Minibinder design against thioredoxin

The binder covered a mostly helical surface of the thioredoxin target, where isoleucine, leucine, valine and phenylalanine side chains formed a nonpolar patch bordered by polar and charged residues. All structures and binding effects described here were model predictions, and experiments might show something different.

Target sequence: MSEFNAIYRKVCLGDRFDISAYKQCEKIYNHQQQKIDDIAGHIKTLKALHKEGNLTVGDVKMFLNGVEGIL

Starting binder, a three-helix design of 90 residues: SNIDVKKTEREIRSAVRTVAETVPDKEIGLVIAAILALTIIVKAVDEAEARPGVDPAELRRETNQLFSIAFDALDELEAIYDAREAAANN

The predicted pose of the binder on its target:
């Protein structure tokens, strides 16, 4: 049993369990370094959009869907 | 209100705290925490939009508040990792 499974159980006892987010985090935890750098770059872009007042839920959904394609 | 922002903030901070406690690598931890926090926000917004009587202006305000909470929590997590790095290099 991976150490990620222990983390997942703690987080996923909340009301908002999401199987897609769980699988994404599992892949990141078991990591391929190049993919992590790509995802981190996208997160910085979302933060910049928020600082400009321009971040939308649609942008976040696109990011989360895009993570699935990177992994 | 459309979203229980205080409850959602608690969920975000709990997820970020779990990452801080269980993921030693800074880059991995920050990415996992971001995915968890942003997923929580998306699901909160989706749940609010599924109910009748949504006030779009209030929902936008609540959503922006949650984005700020999430990015602030991520900044705090980064500071935790940086402090651990400094202590380890002592």
């Amino acid at each position: 049993m991976s150490e990620f499974n222990a983390i997942y159980r703690k987080v996923c006892l909340g009301d908002r369990f999401d199987i897609s987010a769980y699988k994404q985090c599992e892949k990141i935890y078991n990591h391929q370094q190049q993919k992590i750098d790509d995802i981190a770059g996208h997160i910085k872009t979302l933060k910049a959009l928020h600082k400009e007042g321009n971040l939308t839920v649609g942008d976040v959904k696109m990011f989360l869907n895009g993570v699935e394609g990177i992994l | 209100s459309n979203i229980d922002v205080k409850k959602t903030e608690r969920e975000i901070r709990s997820a970020v705290r779990t990452v801080a406690e269980t993921v030693p690598d800074k880059e991995i931890g920050l990415v996992i925490a971001a995915i968890l926090a942003l997923t929580i926000i998306v699901k909160a917004v989706d749940e609010a939009e599924a109910r009748p009587g949504v006030d779009p202006a209030e929902l936008r305000r609540e959503t922006n508040q949650l984005f700020s909470i999430a990015f602030d929590a991520l900044d705090e997590l980064e500071a935790i990792y940086d402090a651990r790095e400094a202590a380890a290099n002592n």

At the start, the binder's second helix lay along the patch, passing target I36, I43, F63 and V60. Its third helix sat against target K47, H50 and L55, and its first reached target K10, V11 and R16. Each round made swaps in the binder and was compared with the parent sequence, the best design up to that point.

Round 1 introduced K7A/I28T, and predicted binding was stronger. In the first helix, K7 had sat near the like charge of target R16, whereas alanine made no steady contact. In the second, the smaller threonine kept the contact with target I28 but gave up target H31 and I36. Relief of charge repulsion may have helped, though neither swap was tested alone. Both were carried forward.

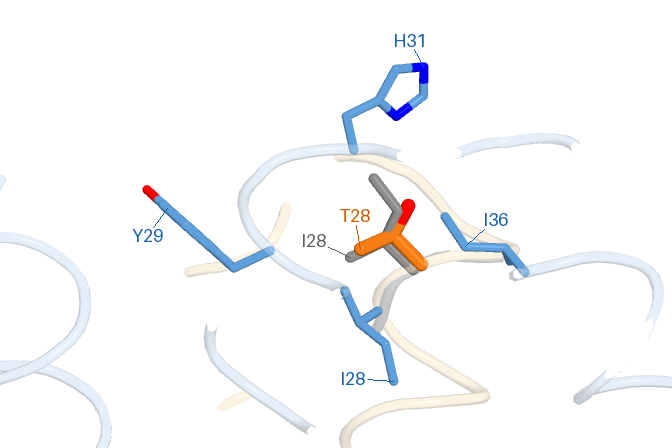
I28T beside target I28, Y29, H31 and I36, with the old side chain in gray, the new one in orange and target residues in blue. In every panel, a dashed line is a polar contact in that particular model; a bond that most other predictions lack is treated as absent in the text.

Round 2 made the single swap T28H, which raised predicted affinity. Threonine had rested against target I28, while histidine lay against target I36. Its longer, flat side chain may have suited this edge of the patch, covering nonpolar surface while keeping polar atoms available to water. H28 joined the parent sequence.

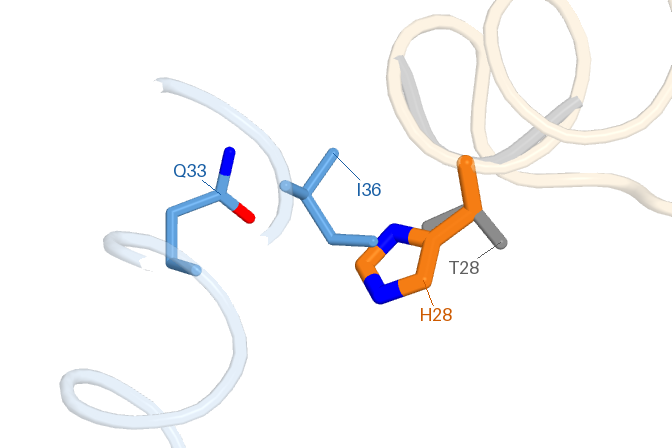
T28H with target Q33 and I36, the old binder overlaid on the new pose.

In round 3, R60K/F67Y was predicted to impair binding. Both positions lay in the third helix. R60 had hydrogen-bonded to the backbone of target G53 and L55, and lysine held no steady contact. F67 had nestled among target H50, L55, T56, V57 and V60. Tyrosine hydrogen-bonded to the V57 backbone but lost the packing against T56 and V57. The new bond apparently did not make up for the losses, and the pair was dropped.

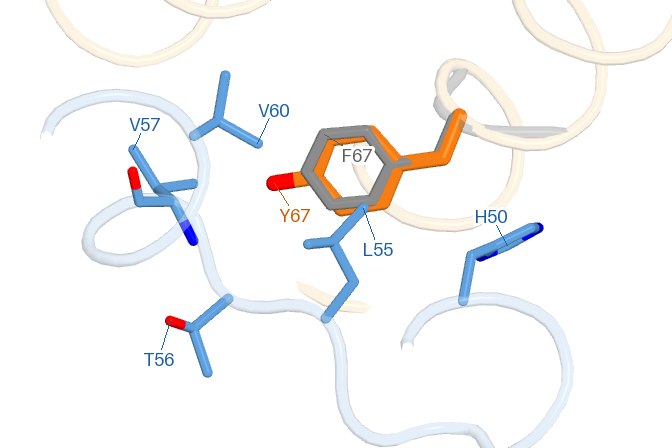
F67Y among target H50, L55, T56, V57 and V60, the old binder overlaid on the new pose.

Round 4 tried F67I/F71I, and predicted affinity was far lower. Of the target residues around F67, isoleucine reached only H50 and L55. One turn along, F71 had covered target L46, K47, H50 and L55, and its replacement kept just K47 and H50. The pose moved, bringing binder L38 and V42 onto target L64, while binder S68 lost its backbone hydrogen bond to target H50 and binder I35 left target F63. Hydrophobicity alone seemed insufficient here without the reach and shape of the rings. Both phenylalanines stayed.

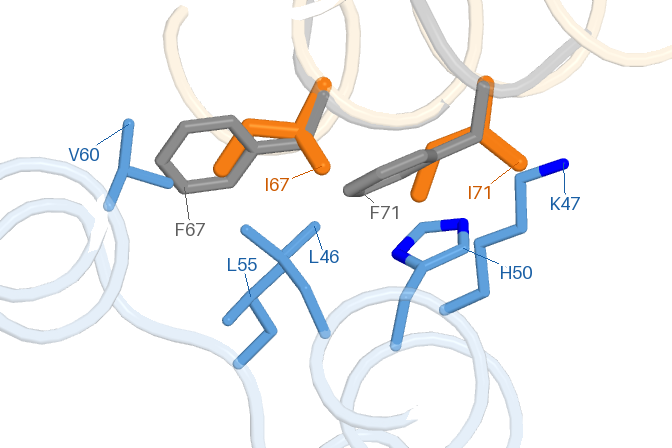
F67I/F71I with target L46, K47, H50, L55 and V60, the old binder overlaid on the new pose.

With I35F/L38I in round 5, the design was expected to be a weaker binder. In the middle of the second helix, phenylalanine traded the contact of I35 with target F63 for target Q24, C25, I28, L64 and V67. Isoleucine kept the contacts of L38 with target V60 and F63 and added L64. However, the binder shifted and its V42 came off target V60, so the wider contacts may have reflected displacement more than a better fit. Neither swap was kept.

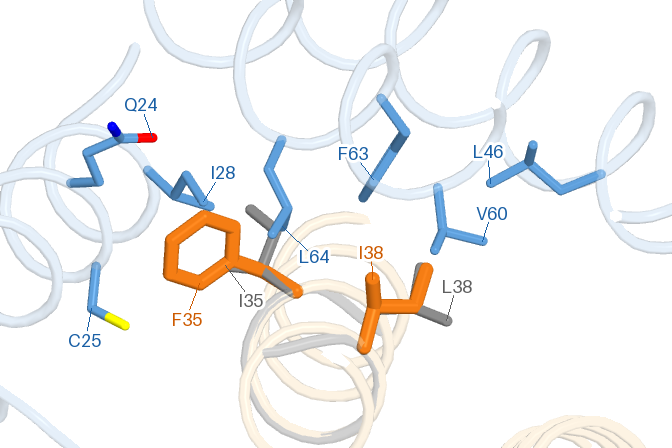
I35F/L38I with target Q24, C25, I28, L46, V60, F63 and L64, the old binder overlaid on the new pose.

Round 6 combined D46E/F71M, and predicted binding was weaker. Glutamate preserved the salt bridge from the second helix to target K61 and also lay against that lysine. Methionine kept target L46, K47 and H50 but lost L55, and the backbone hydrogen bond between binder S68 and target H50 disappeared. Since the charge pair survived, replacing the rigid ring with a flexible chain was the likelier cost. The parent sequence stood.

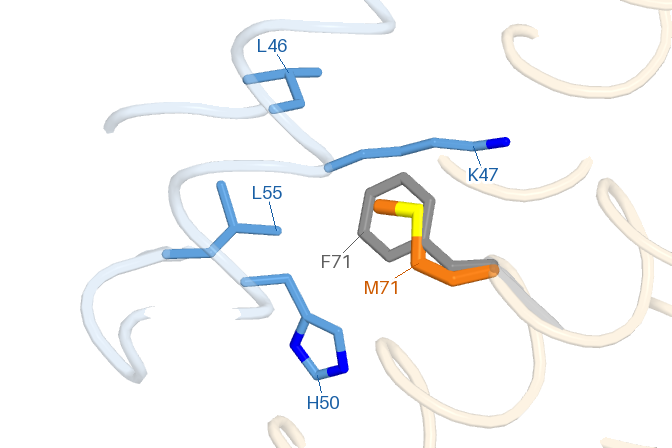
F71M with target L46, K47, H50 and L55, the old binder overlaid on the new pose.

Round 7 tested H28T/A57E, which lowered predicted affinity. Threonine again touched target I28 in place of I36, and position 57 in the third helix had no steady target contact with either side chain. The result agreed with round 2 in favoring histidine over threonine, although the glutamate could also have contributed. Both swaps were discarded.

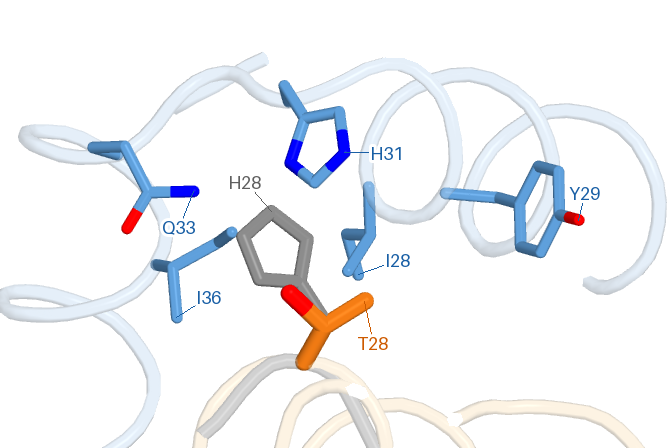
H28T with target I28, Y29, H31, Q33 and I36, the old binder overlaid on the new pose.

In round 8, V31F/D46A weakened predicted binding. V31 had fitted against target I39, A40 and I43 from the second helix. The bulkier phenylalanine kept I39 but otherwise turned to target F4, I36 and L71. Binder H28 lost target I36, while binder I35 gained target L64 and V67. Alanine at 46 removed the salt bridge to target K61. Either the rearranged packing or the missing charge could have been responsible, and the pair was set aside.

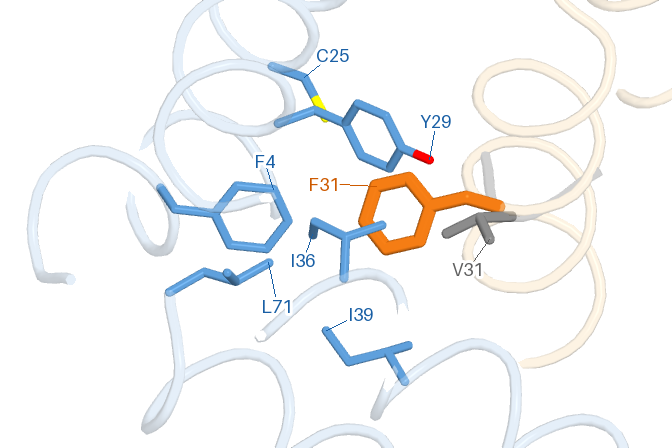
V31F with target F4, C25, Y29, I36, I39 and L71, the old binder overlaid on the new pose.

The V42A/F67I design of round 9 was expected to be a weaker binder. Alanine still touched target K61 but no longer reached V60 as valine had, and isoleucine at 67 again kept only target H50 and L55. Binder F71 lost target L55, and binder S68 lost its backbone hydrogen bond to target H50. Binder L38 and T63 picked up target L64 and V57, respectively, but shrinking both side chains probably left target V60 poorly covered. The parent sequence was retained.

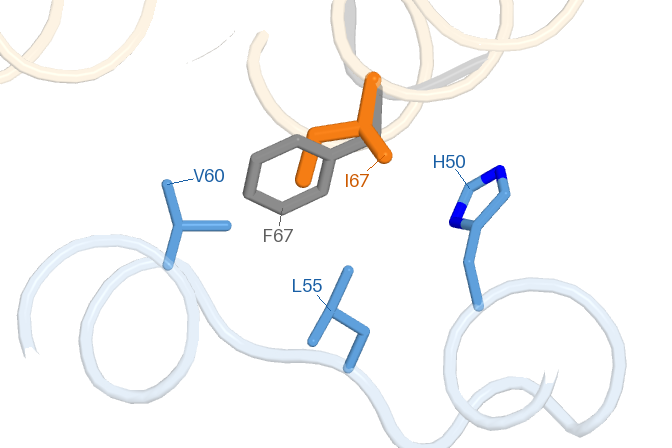
F67I with target H50, L55 and V60, the old binder overlaid on the new pose.

Round 10 brought I35L/L38R, which was predicted to impair binding severely. I35 had rested on target F63, and L38 on target V60 and F63. The variant could not be placed on the target with confidence, so its contacts were unknown. Burying a charged arginine in the nonpolar center was a plausible cause, though the leucine was not tested separately. The variant was rejected.

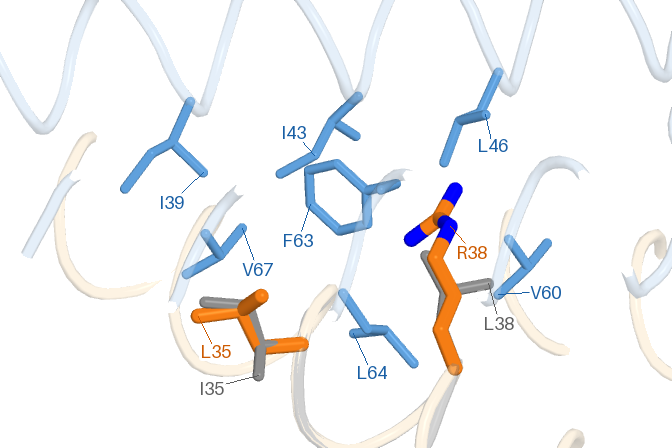
I35L/L38R with target I39, I43, L46, V60, F63, L64 and V67, the variant overlaid on the earlier design's pose.

For N64F/F67A in round 11, predicted affinity was lower. N64, in the third helix, had only grazed target H50 and L55. Phenylalanine there lay against target H50 and G53 and made a backbone hydrogen bond to H50. Alanine at 67 kept only H50, the pose shifted, and binder F71 lost target L55. A ring one turn away apparently could not stand in for F67, and neither swap was carried forward.

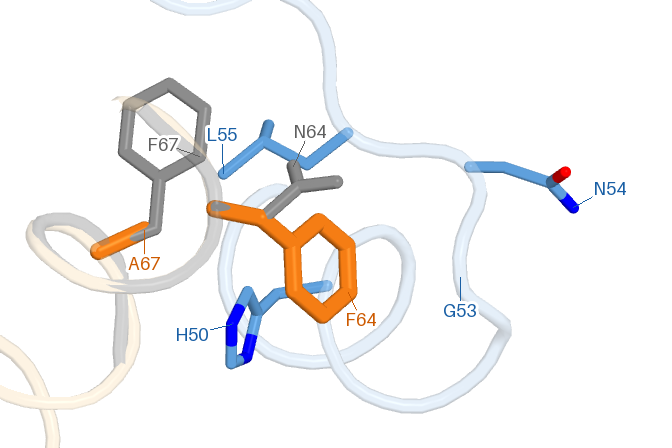
N64F/F67A with target H50, G53, N54 and L55, the old binder overlaid on the new pose.

Round 12 made E27S/T39K, and the pair was predicted to improve binding. Near the start of the second helix, E27 had merely brushed target Q33 and I36, whereas serine hydrogen-bonded to Q33. Farther along, T39 had scarcely reached target L64, and lysine packed against it, presumably with the nonpolar part of its long side chain. Either firmer contact could have supplied the gain. Both swaps entered the parent sequence.

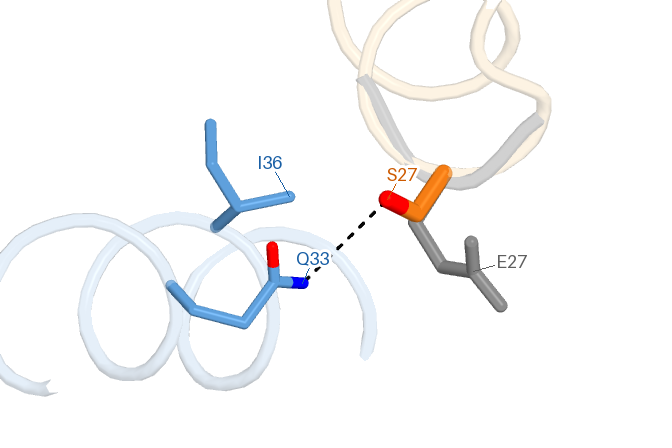
E27S with target Q33 and I36.

In round 13, H28A/V45L left predicted binding about the same. Alanine kept only a faint touch on target I36, and leucine met target V57 as valine had. The pose shifted, with binder L38 gaining target L64 and binder V42 losing target V60. Either the histidine's packing was dispensable or other changes offset its loss. The parent sequence stayed as it was.

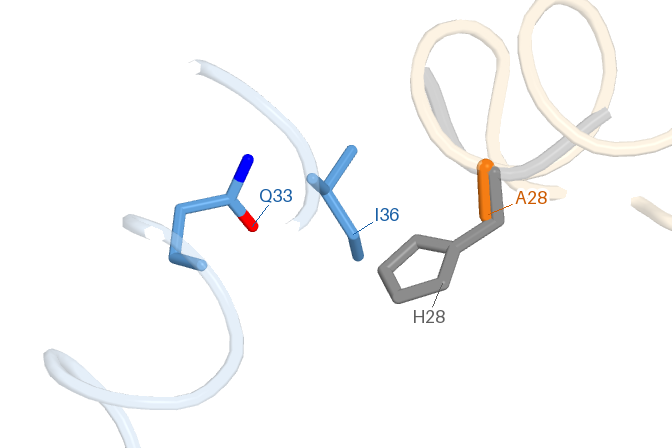
H28A with target Q33 and I36.

Round 14 paired L38E/N64F, and predicted binding was weaker. Glutamate touched target V60 and L64 but lost the contact that leucine had made with F63. Phenylalanine at 64 lay against target H50, where asparagine had made little contact. The binder shifted, its T18 meeting target K10 and V11 and its T22 meeting target I7. As in round 10, a charge at 38 seemed ill suited to its nonpolar surroundings. The pair was dropped.

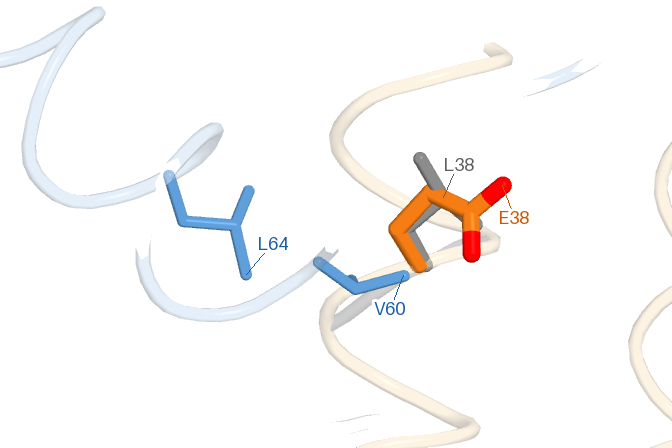
L38E with target V60 and L64, the old binder overlaid on the new pose.

V31Q/F71W, in round 15, was predicted to impair binding. Glutamine kept valine's contacts with target I39 and A40, added I36 and I43, and hydrogen-bonded to the I36 backbone. Tryptophan reached target I43 but lost L55. The pose moved, breaking the hydrogen bond from binder S27 to target Q33 and the backbone bond between binder S68 and target H50. The larger side chains may have pushed the binder out of register, and neither was kept.

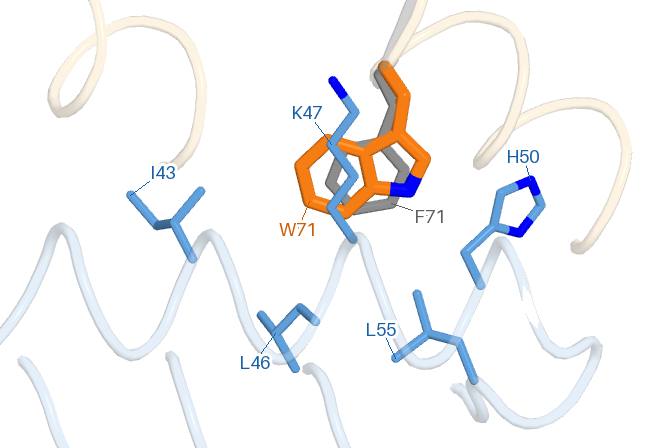
F71W with target I43, L46, K47, H50 and L55, the old binder overlaid on the new pose.

With A7K/I32L in round 16, predicted affinity was higher. Neither position 7 in the first helix nor 32 in the second held a steady target contact before or after, although binder L38 gained target L64. Direct contacts at the swapped positions did not explain the result. The restored lysine was no longer close to target R16, so any repulsion relieved in round 1 had apparently ceased to matter. Both swaps were carried forward.

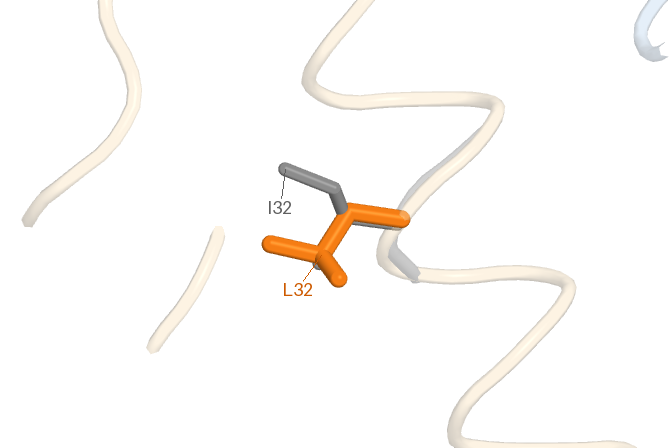
I32L, with no target residue near enough to be drawn.

Round 17 tried V31G/V42T, giving a design expected to be a weaker binder. V31 had packed against target I36, I39 and A40, while glycine only skimmed target I39 and I43. Threonine kept valine's contacts with target V60 and K61, and binder R60 gained a hydrogen bond to the backbone of target L55. Lost packing, glycine's tendency to destabilize helices, or a hydroxyl beside target V60 could each have contributed. Both valines stayed.

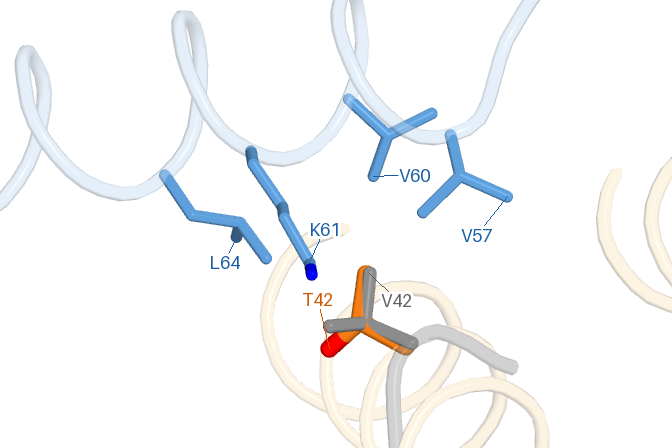
V42T with target V57, V60, K61 and L64.

In round 18, L38Q/V45F lowered predicted affinity. Glutamine kept target V60 and L64 but lost F63, and phenylalanine at 45 reached only target V57, as valine had. The result suggested that even an uncharged polar side chain fitted position 38 poorly, though the added ring might have shared the blame. The swaps were discarded.

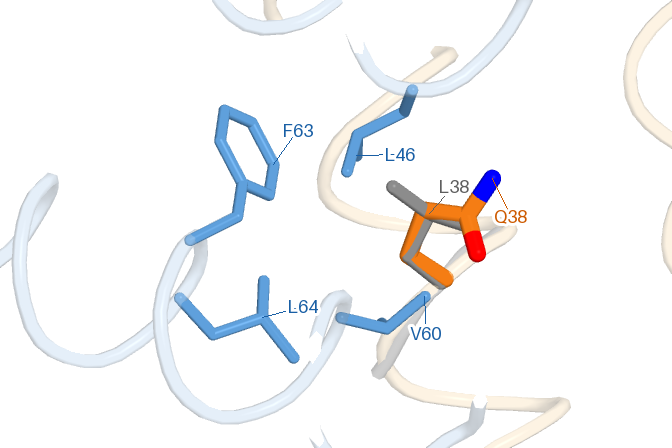
L38Q with target L46, V60, F63 and L64.

The best design overall came from round 16 and was expected to be a much stronger binder than the start, with a confidently predicted interface. Its net swaps were E27S/I28H/I32L/T39K. The first helix no longer made steady contact with the target, and binder D25 sat near the like charge of target E3.

Final binder: SNIDVKKTEREIRSAVRTVAETVPDKSHGLVLAAILALKIIVKAVDEAEARPGVDPAELRRETNQLFSIAFDALDELEAIYDAREAAANN

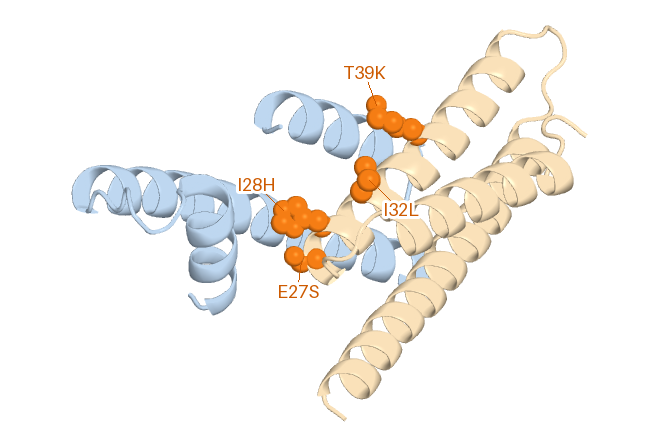
The whole final complex, with the target in pale blue, the binder in pale orange and side chains that differ from the start as orange spheres.

For this target, the predictions favored a second helix with medium-sized aliphatic side chains along the nonpolar patch: binder V31 against target I36, I39 and A40, I35 against F63 and V67, L38 against V60, F63 and L64, and V42 against V60 and K61. On the third helix they favored phenylalanine at both 67 and 71, together covering target L46, K47, H50 and the stretch from L55 to V60. Polar residues fitted the rim, where binder D46 and D75 paired with target K61 and K47, and binder S68 hydrogen-bonded to target H50. The edges offered room for change, with histidine preferred to threonine at 28, and serine at 27 favored together with lysine at 39.

The predictions disfavored charged or polar side chains at binder position 38, any tested replacement for either phenylalanine, and much larger or smaller residues at 31. These preferences came from paired swaps, so each position's share remained uncertain. Added bulk and new hydrogen bonds were poor guides to predicted affinity when they came at the expense of existing packing.